Designing a minibinder against the protein component of ribonuclease P

The site on this target, the ribonuclease P protein component from Rikenellaceae, poses a mixed chemical problem. Its strands expose aromatic and aliphatic side chains, while the surrounding loops and helices are rich in lysine and arginine. A binder has to cover a greasy surface and accommodate the positive charge around it.

The target sequence is: MAENGLSRAERLRGDKSIGELFREGRSGFVFPFRYYYLCVPAEAGVPAGSMLVSVPKKLFRRAVKRNLLKRRTREAFRLEKHGAVRCTAREECLRIALVYAAKEEVGTVRLRGSVRRIFAEIAAARERSAGQTGGGEQR

The starting binder, of 88 residues, is: QDEDEDEDEDEEEIEYLFARKFAENAVLGKGLLGPSSREYRRAANSPTAIELRRIARRMVETTDRAEFSRLMDEFYDVYDRFIKEVEQ

However plausible they look, the structures and binding effects described here are computed, not measured.

The binder starts out meeting the target mainly through its first and fourth helices. Substitutions are always in the binder, and each mutant is made from and compared with the working design, the best so far.

The first mutant changes Gln1 to Leu and Glu15 to Val. Gln1 has no lasting contact, while Glu15, in the first helix, lies against target Pro56 and Lys57 and hydrogen-bonds to the backbone of Lys57 and Lys58. Predicted binding is reduced. Val15 keeps only Pro56, and Leu1 grazes target Leu6. The likely cost is that valine's side chain cannot accept hydrogen bonds from that loop.

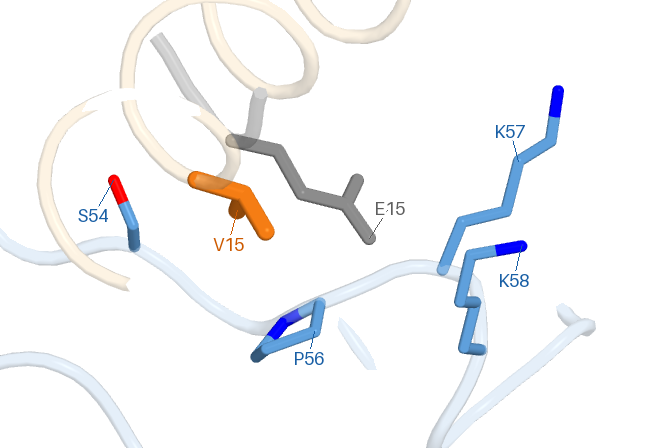
Glu15 to Val, with the old side chain gray, the new one orange, and target Ser54, Pro56, Lys57 and Lys58 blue. Throughout, dashed lines are the polar contacts of just the one model drawn; the text goes by what most predictions agree on, which may be fewer bonds.

Next come Gln1 to Leu, Asp8 to Pro, Phe18 to Val and Ser69 to Thr. Gln1 and Asp8 are free of the target, but Phe18, in the first helix, nestles among target Phe22, Tyr36, Leu52, Ser54, Ala97 and Val99, and Ser69, in the fourth, hydrogen-bonds to target Lys58. The set is expected to hurt. Val18 reaches only target Phe22 and Val99, and Thr69 hardly meets Lys58. An underfilled hydrophobic patch is a plausible cause, though proline may also disturb the helix.

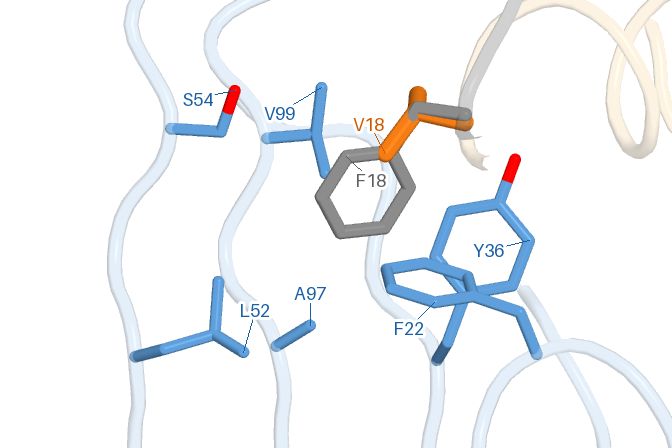
Phe18 to Val among target Phe22, Tyr36, Leu52 and Val99.

Another mutant combines Glu12 to Arg, Ala26 to Ile, Asp73 to Ser and Ile83 to Leu. Glu12 and Asp73 form salt bridges with target Lys57 and Lys58 respectively, Ala26 has no partner, and Ile83, in the fourth helix, rests on target Phe29, Phe31 and Ala101. Predicted binding is essentially unchanged. Arg12 puts like charge near Lys57, but Ser73 hydrogen-bonds to Lys58 and Leu83 still covers both rings, which may explain the tolerance.

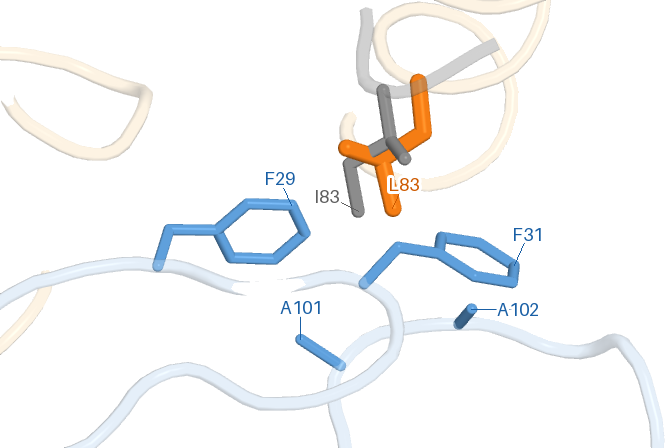
Ile83 to Leu beside target Phe29, Phe31, Ala101 and Ala102.

Glu5 to Gln, Ile14 to Leu, Lys21 to Arg and Ile83 to Ser follow together. Glu5 is unengaged, Ile14 brushes target Ile18 and Leu52, Lys21 hydrogen-bonds to the backbone of target Phe22, and Ile83 covers target Phe29 and Phe31. The predicted effect is strongly negative. The binder shifts, with Leu14 against target Ile18, Arg21 against target Phe22, and Ser83 only skimming target Ala101. Since leucine is tolerated at 83, I suspect the loss of hydrophobic bulk there, though it is not isolated.

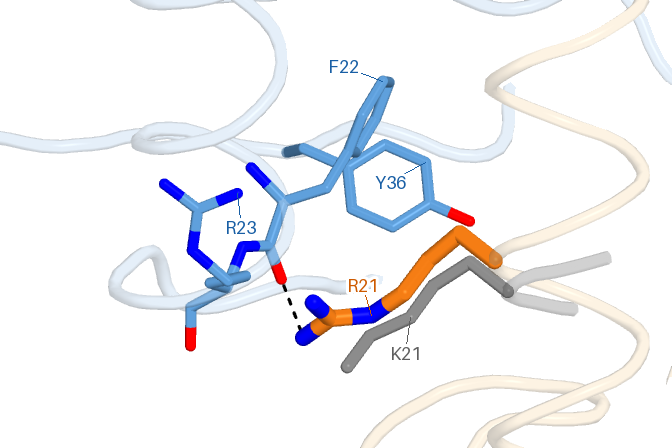
Lys21 to Arg near target Phe22, Arg23 and Tyr36.

The next mutant carries Phe18 to Lys, Leu32 to Tyr, Gly34 to Asp and Asp77 to Pro. Phe18 fills the hydrophobic patch, loop residues Leu32 and Gly34 lightly touch the target's strands, and Asp77 pairs with target Lys103. Predicted binding is greatly reduced. The binder cannot be placed reliably, so there are no new contacts to read. A charge in the patch or a proline in the fourth helix could each be responsible.

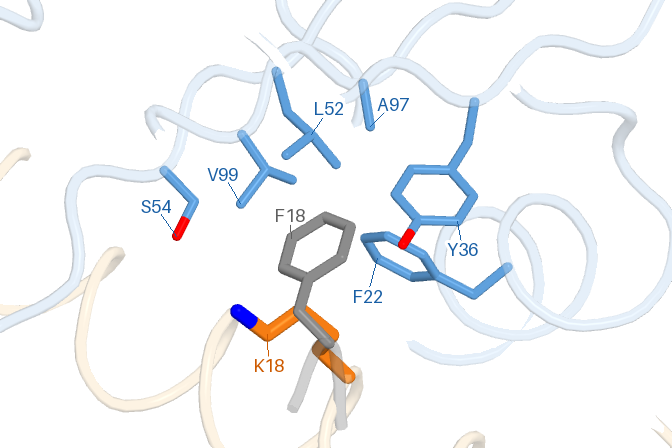
Phe18 to Lys, with target Phe22, Tyr36, Leu52 and Val99.

Ile14 to Gln and Asp73 to His alter a light contact with target Ile18 and Leu52 and the salt bridge to target Lys58. The pair is expected to hurt badly. The binder docks differently, with Gln14 against target Arg13 and bonded to the Gly14 backbone, while His73 touches Lys58 without the bridge. Serine is tolerated at 73, so the polar group at 14 or histidine's bulk seems a likelier cause than lost charge.

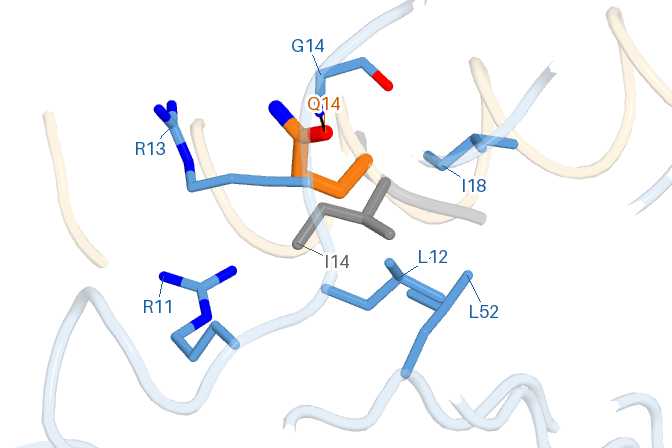
Ile14 to Gln near target Arg13, Gly14, Ile18 and Leu52, with the old binder laid onto the new pose.

Tyr76 to Phe, alone, removes the hydroxyl from a fourth-helix ring lying against target Pro56, Lys58 and Leu59. Predicted binding is sharply reduced. Phe76 keeps only Leu59, the binder shifts, and contacts with target Lys57 and Lys70 are lost elsewhere. The hydroxyl apparently helps seat the ring, although it has no modelled hydrogen bond to the target that would explain this.

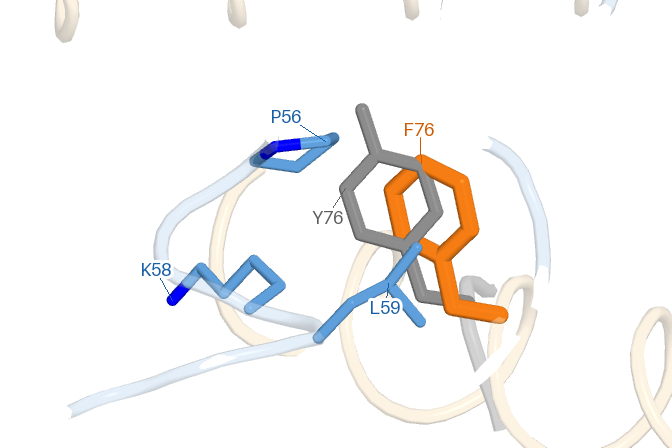
Tyr76 to Phe beside target Pro56, Lys58 and Leu59.

One turn away, Met72 to Val shortens a side chain that leans on target Lys58. The predicted effect is about neutral. Valine still reaches the lysine, so methionine's length seems dispensable.

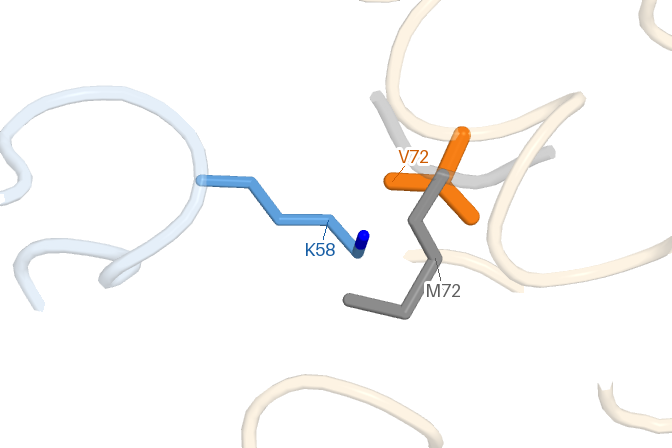
Met72 to Val next to target Lys58.

In the first helix, Asp4 to Val accompanies Leu17 to Ser. Asp4 has no partner, and Leu17 sits against target Phe22. Together they are expected to hurt a great deal. The binder adopts another pose, with Val4 still free and Ser17 just grazing target Asp15 and Ile18. Losing leucine's hydrophobic contact is the more natural explanation.

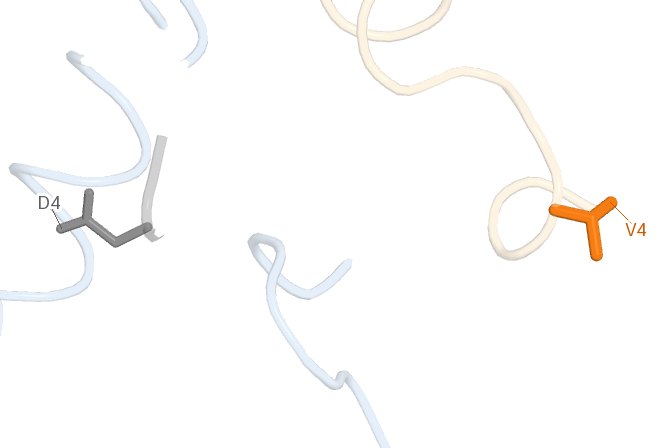
Asp4 to Val, with the old binder laid onto the new pose and no target residue close enough to draw.

Asp4 to Asn and Glu11 to Phe change that same free position and a salt bridge to target Lys70. Here the predicted effect is negative. Phe11 settles on target Ser54 and the binder slides, gaining contacts with target Arg34, Tyr36 and Arg110 but losing others with Lys57 and Lys70. An acid at 11 may help keep the helix in register.

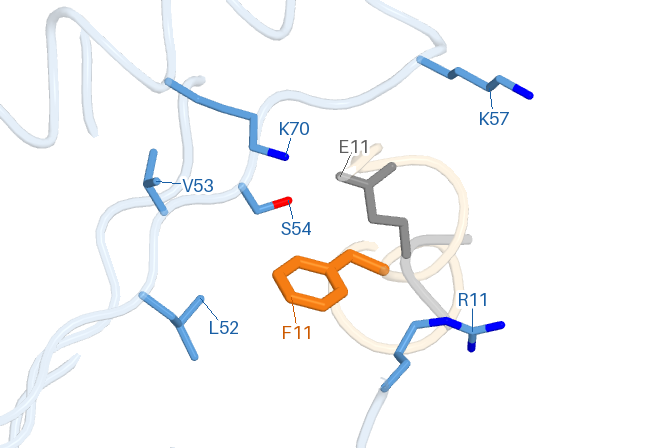
Glu11 to Phe near target Ser54, Lys57 and Lys70.

Leu33 to Ile changes a loop residue in glancing contact with target Gly28, Phe29 and Arg34. This leaves predicted binding about where it was. Ile33 rests more fully on Phe29, apparently too small a gain to matter.

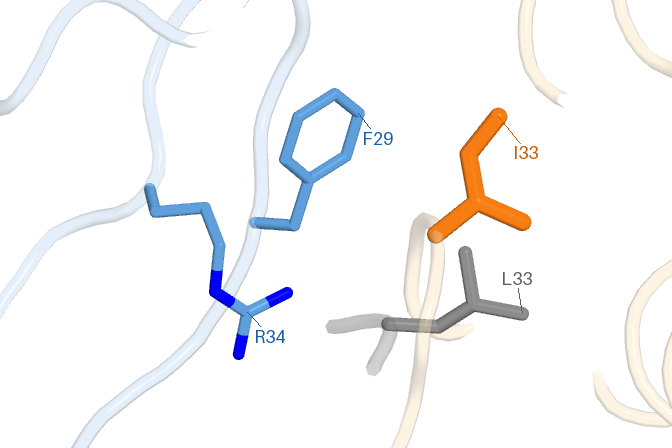
Leu33 to Ile beside target Phe29 and Arg34.

Glu7 to Val replaces another first-helix acid paired with target Lys70. No real change in binding is expected. Val7 scarcely reaches the lysine, and perhaps binder Glu11 is partner enough for it.

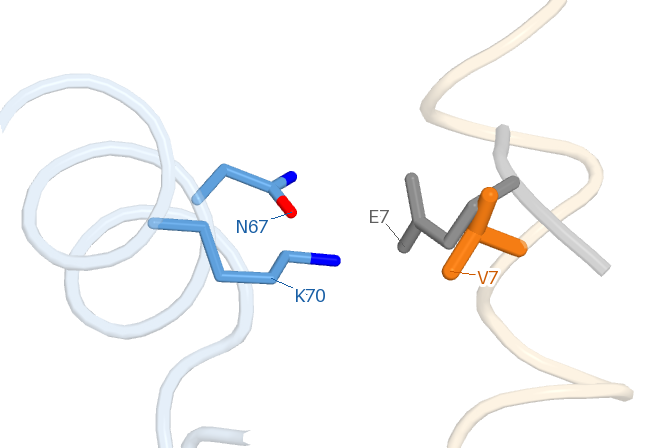
Glu7 to Val near target Asn67 and Lys70.

Gln1 to Val, at the free terminus, comes with Asp80 to His, in the fourth helix, where the aspartate lies against target Lys103 and hydrogen-bonds to its backbone. The predicted effect is large and negative. Val1 stays free, while His80 bonds instead to the backbone of target Ala101 and the binder shifts. The ring probably cannot reproduce the short side chain's geometry.

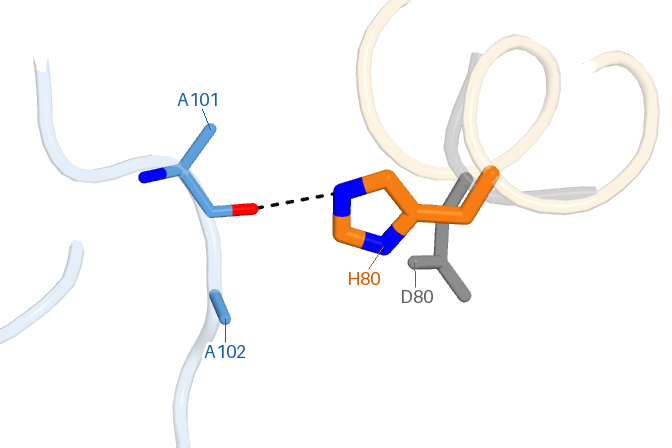
Asp80 to His near target Ala101 and Ala102, with the old binder laid onto the new pose.

With the starting sequence still the working design, the next mutant has Glu5 to Asp, Glu12 to Arg, Lys30 to Gln and Ser69 to Asn. Only Glu12 and Ser69 engage the target, at Lys57 and Lys58 respectively. Predicted binding is reduced. Arg12 again faces like charge, and Asn69 bonds to Lys58 only through its own backbone. As Arg12 was tolerated earlier, the lost serine hydrogen bond is a reasonable suspect.

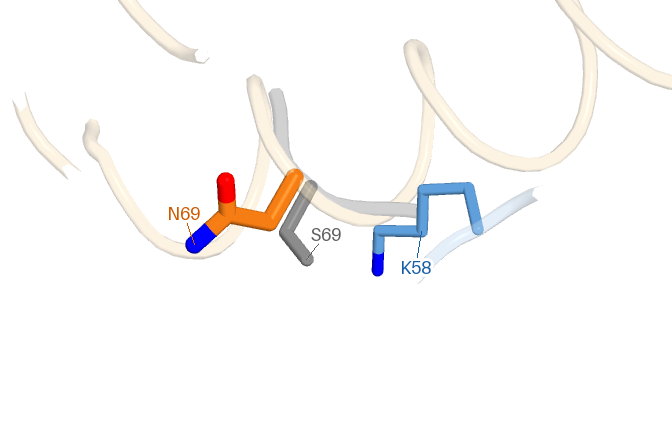
Ser69 to Asn next to target Lys58.

Glu15 to Asp and Tyr79 to Leu trim the acid that holds the target's Pro56 to Lys58 loop and a fourth-helix ring resting on target Ala101. These substitutions are expected to help, and both enter the working design. Binder Asp15 retains Pro56 and the bond to the Lys57 backbone, and Leu79 retains Ala101. Elsewhere, binder Tyr40 meets target Phe29 and binder Asp73 pairs with target Arg61. Smaller side chains may let the binder settle better, but neither can be credited alone.

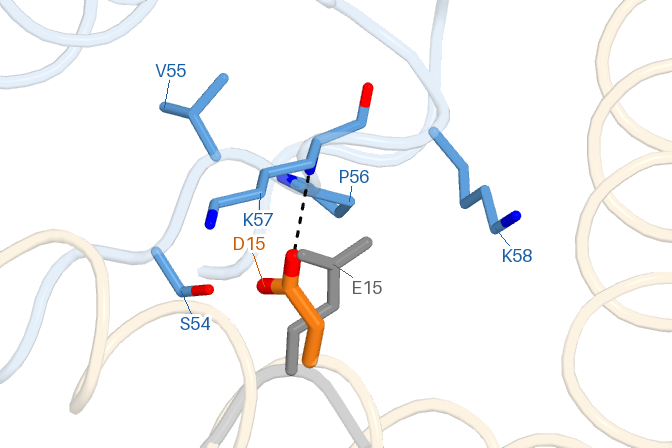
Glu15 to Asp alongside target Ser54 through Lys58.

Lys30 to Glu reverses the charge of a loop residue that now brushes target Arg139. Predicted binding is improved, and the substitution is kept. Glu30 has no persistent partner, although binder Asn25 now lies against target Arg34. Relief of repulsion from a basic target is a plausible reason.

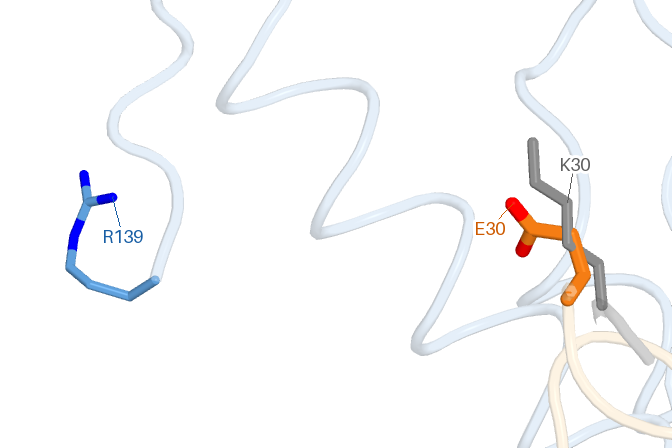
Lys30 to Glu, with target Arg139.

Phe22 to Trp, Asn25 to Asp, Leu32 to Phe and Leu33 to Glu alter the end of the first helix and the following loop. Binder Phe22, Asn25 and Leu33 all contact target Arg34, Leu33 also touches target Phe29, and Leu32 is unengaged. The predicted effect is positive, and all four are carried forward. Trp22 spans target Phe29, Arg34 and Ala101, Asp25 forms a salt bridge with Arg34, Phe32 lies on Phe29, and Glu33 hydrogen-bonds to Phe29 backbone to backbone. Broader aromatic contact and charge pairing probably share the gain.

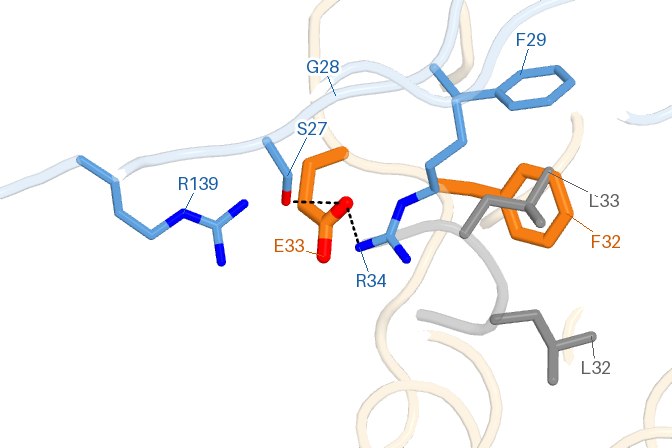
Leu33 to Glu and Leu32 to Phe near target Gly28, Phe29 and Arg34, with the old binder laid onto the new pose.

Asp25 to Asn, Glu33 to Asp, Ser37 to Thr and Tyr40 to Gln fall in the same region. Asp25 pairs with target Arg34, and the others, in the loop and second helix, all contact target Phe29. Predicted binding is much reduced. Asn25 hydrogen-bonds to target Arg34 and Tyr36, but the other new residues lose touch with the target, and the loop gives up contacts with target Glu121. Uncovering Phe29 probably matters, perhaps along with the lost salt bridge.

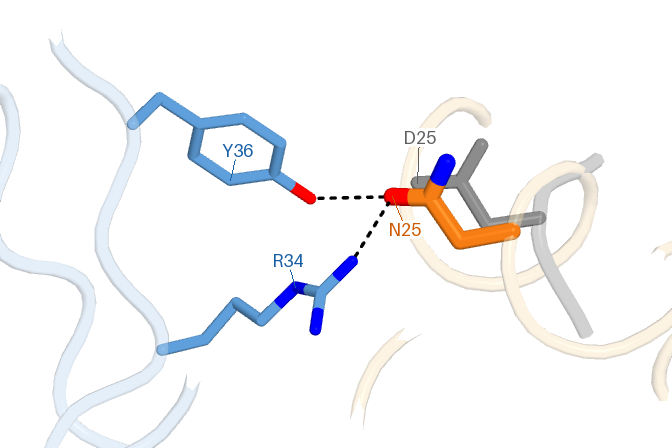
Asp25 to Asn beside target Arg34 and Tyr36.

Asp10 to Glu and Asp80 to Asn change a free first-helix position and the residue bonded to the backbone of target Lys103. Predicted binding is effectively unchanged, so neither is kept. Glu10 stays free, while Asn80 holds Lys103 and also reaches target Ala101 and Ala102. Set beside the histidine result, this suggests that size and hydrogen bonding matter more than charge at 80.

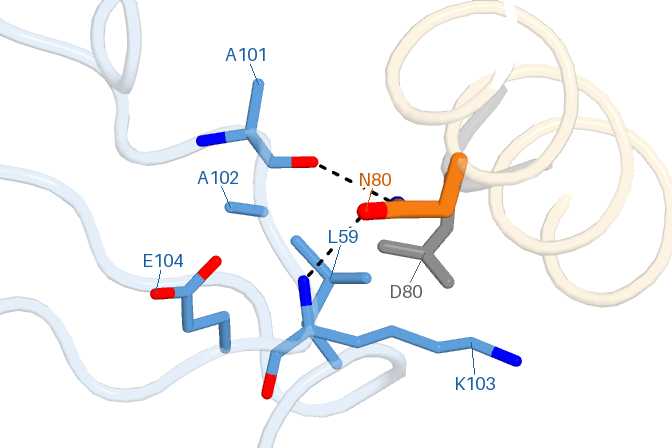
Asp80 to Asn near target Ala101, Ala102 and Lys103.

The best design overall carries Glu15 to Asp, Phe22 to Trp, Asn25 to Asp, Lys30 to Glu, Leu32 to Phe, Leu33 to Glu and Tyr79 to Leu. Its predicted binding is greatly improved over the start, and its interface is modelled with confidence.

Its sequence is: QDEDEDEDEDEEEIDYLFARKWAEDAVLGEGFEGPSSREYRRAANSPTAIELRRIARRMVETTDRAEFSRLMDEFYDVLDRFIKEVEQ

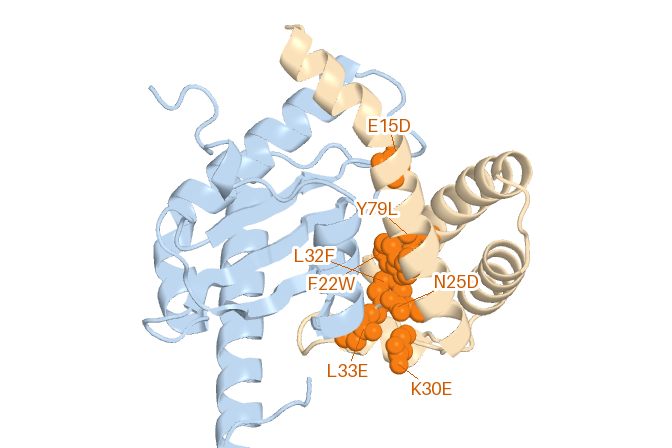
The whole final complex, with the target pale blue, the binder pale orange and the side chains that differ from the start as orange spheres.

For this target, the predictions favor hydrophobic cover on the strands and well-fitted polar groups around them, though most of the evidence comes from grouped substitutions. Binder position 18 suits a large aromatic residue, flanked by aliphatic ones at 14 and 17. Target Phe29 is best surrounded by aromatics at binder positions 22, 32 and 40, with isoleucine or leucine at 83.

At the target's loops, the favored binder residues are aspartate at 15, serine at 69, tyrosine at 76, and aspartate or asparagine at 80. Acids at 11, 25 and 30 suit the basic surroundings, while the salt bridges from 7, 12 and 73 appear more expendable. The predictions argue against small or polar residues at the hydrophobic anchors, removing the hydroxyl at 76, histidine at 80, and stripping away the contacts around target Phe29.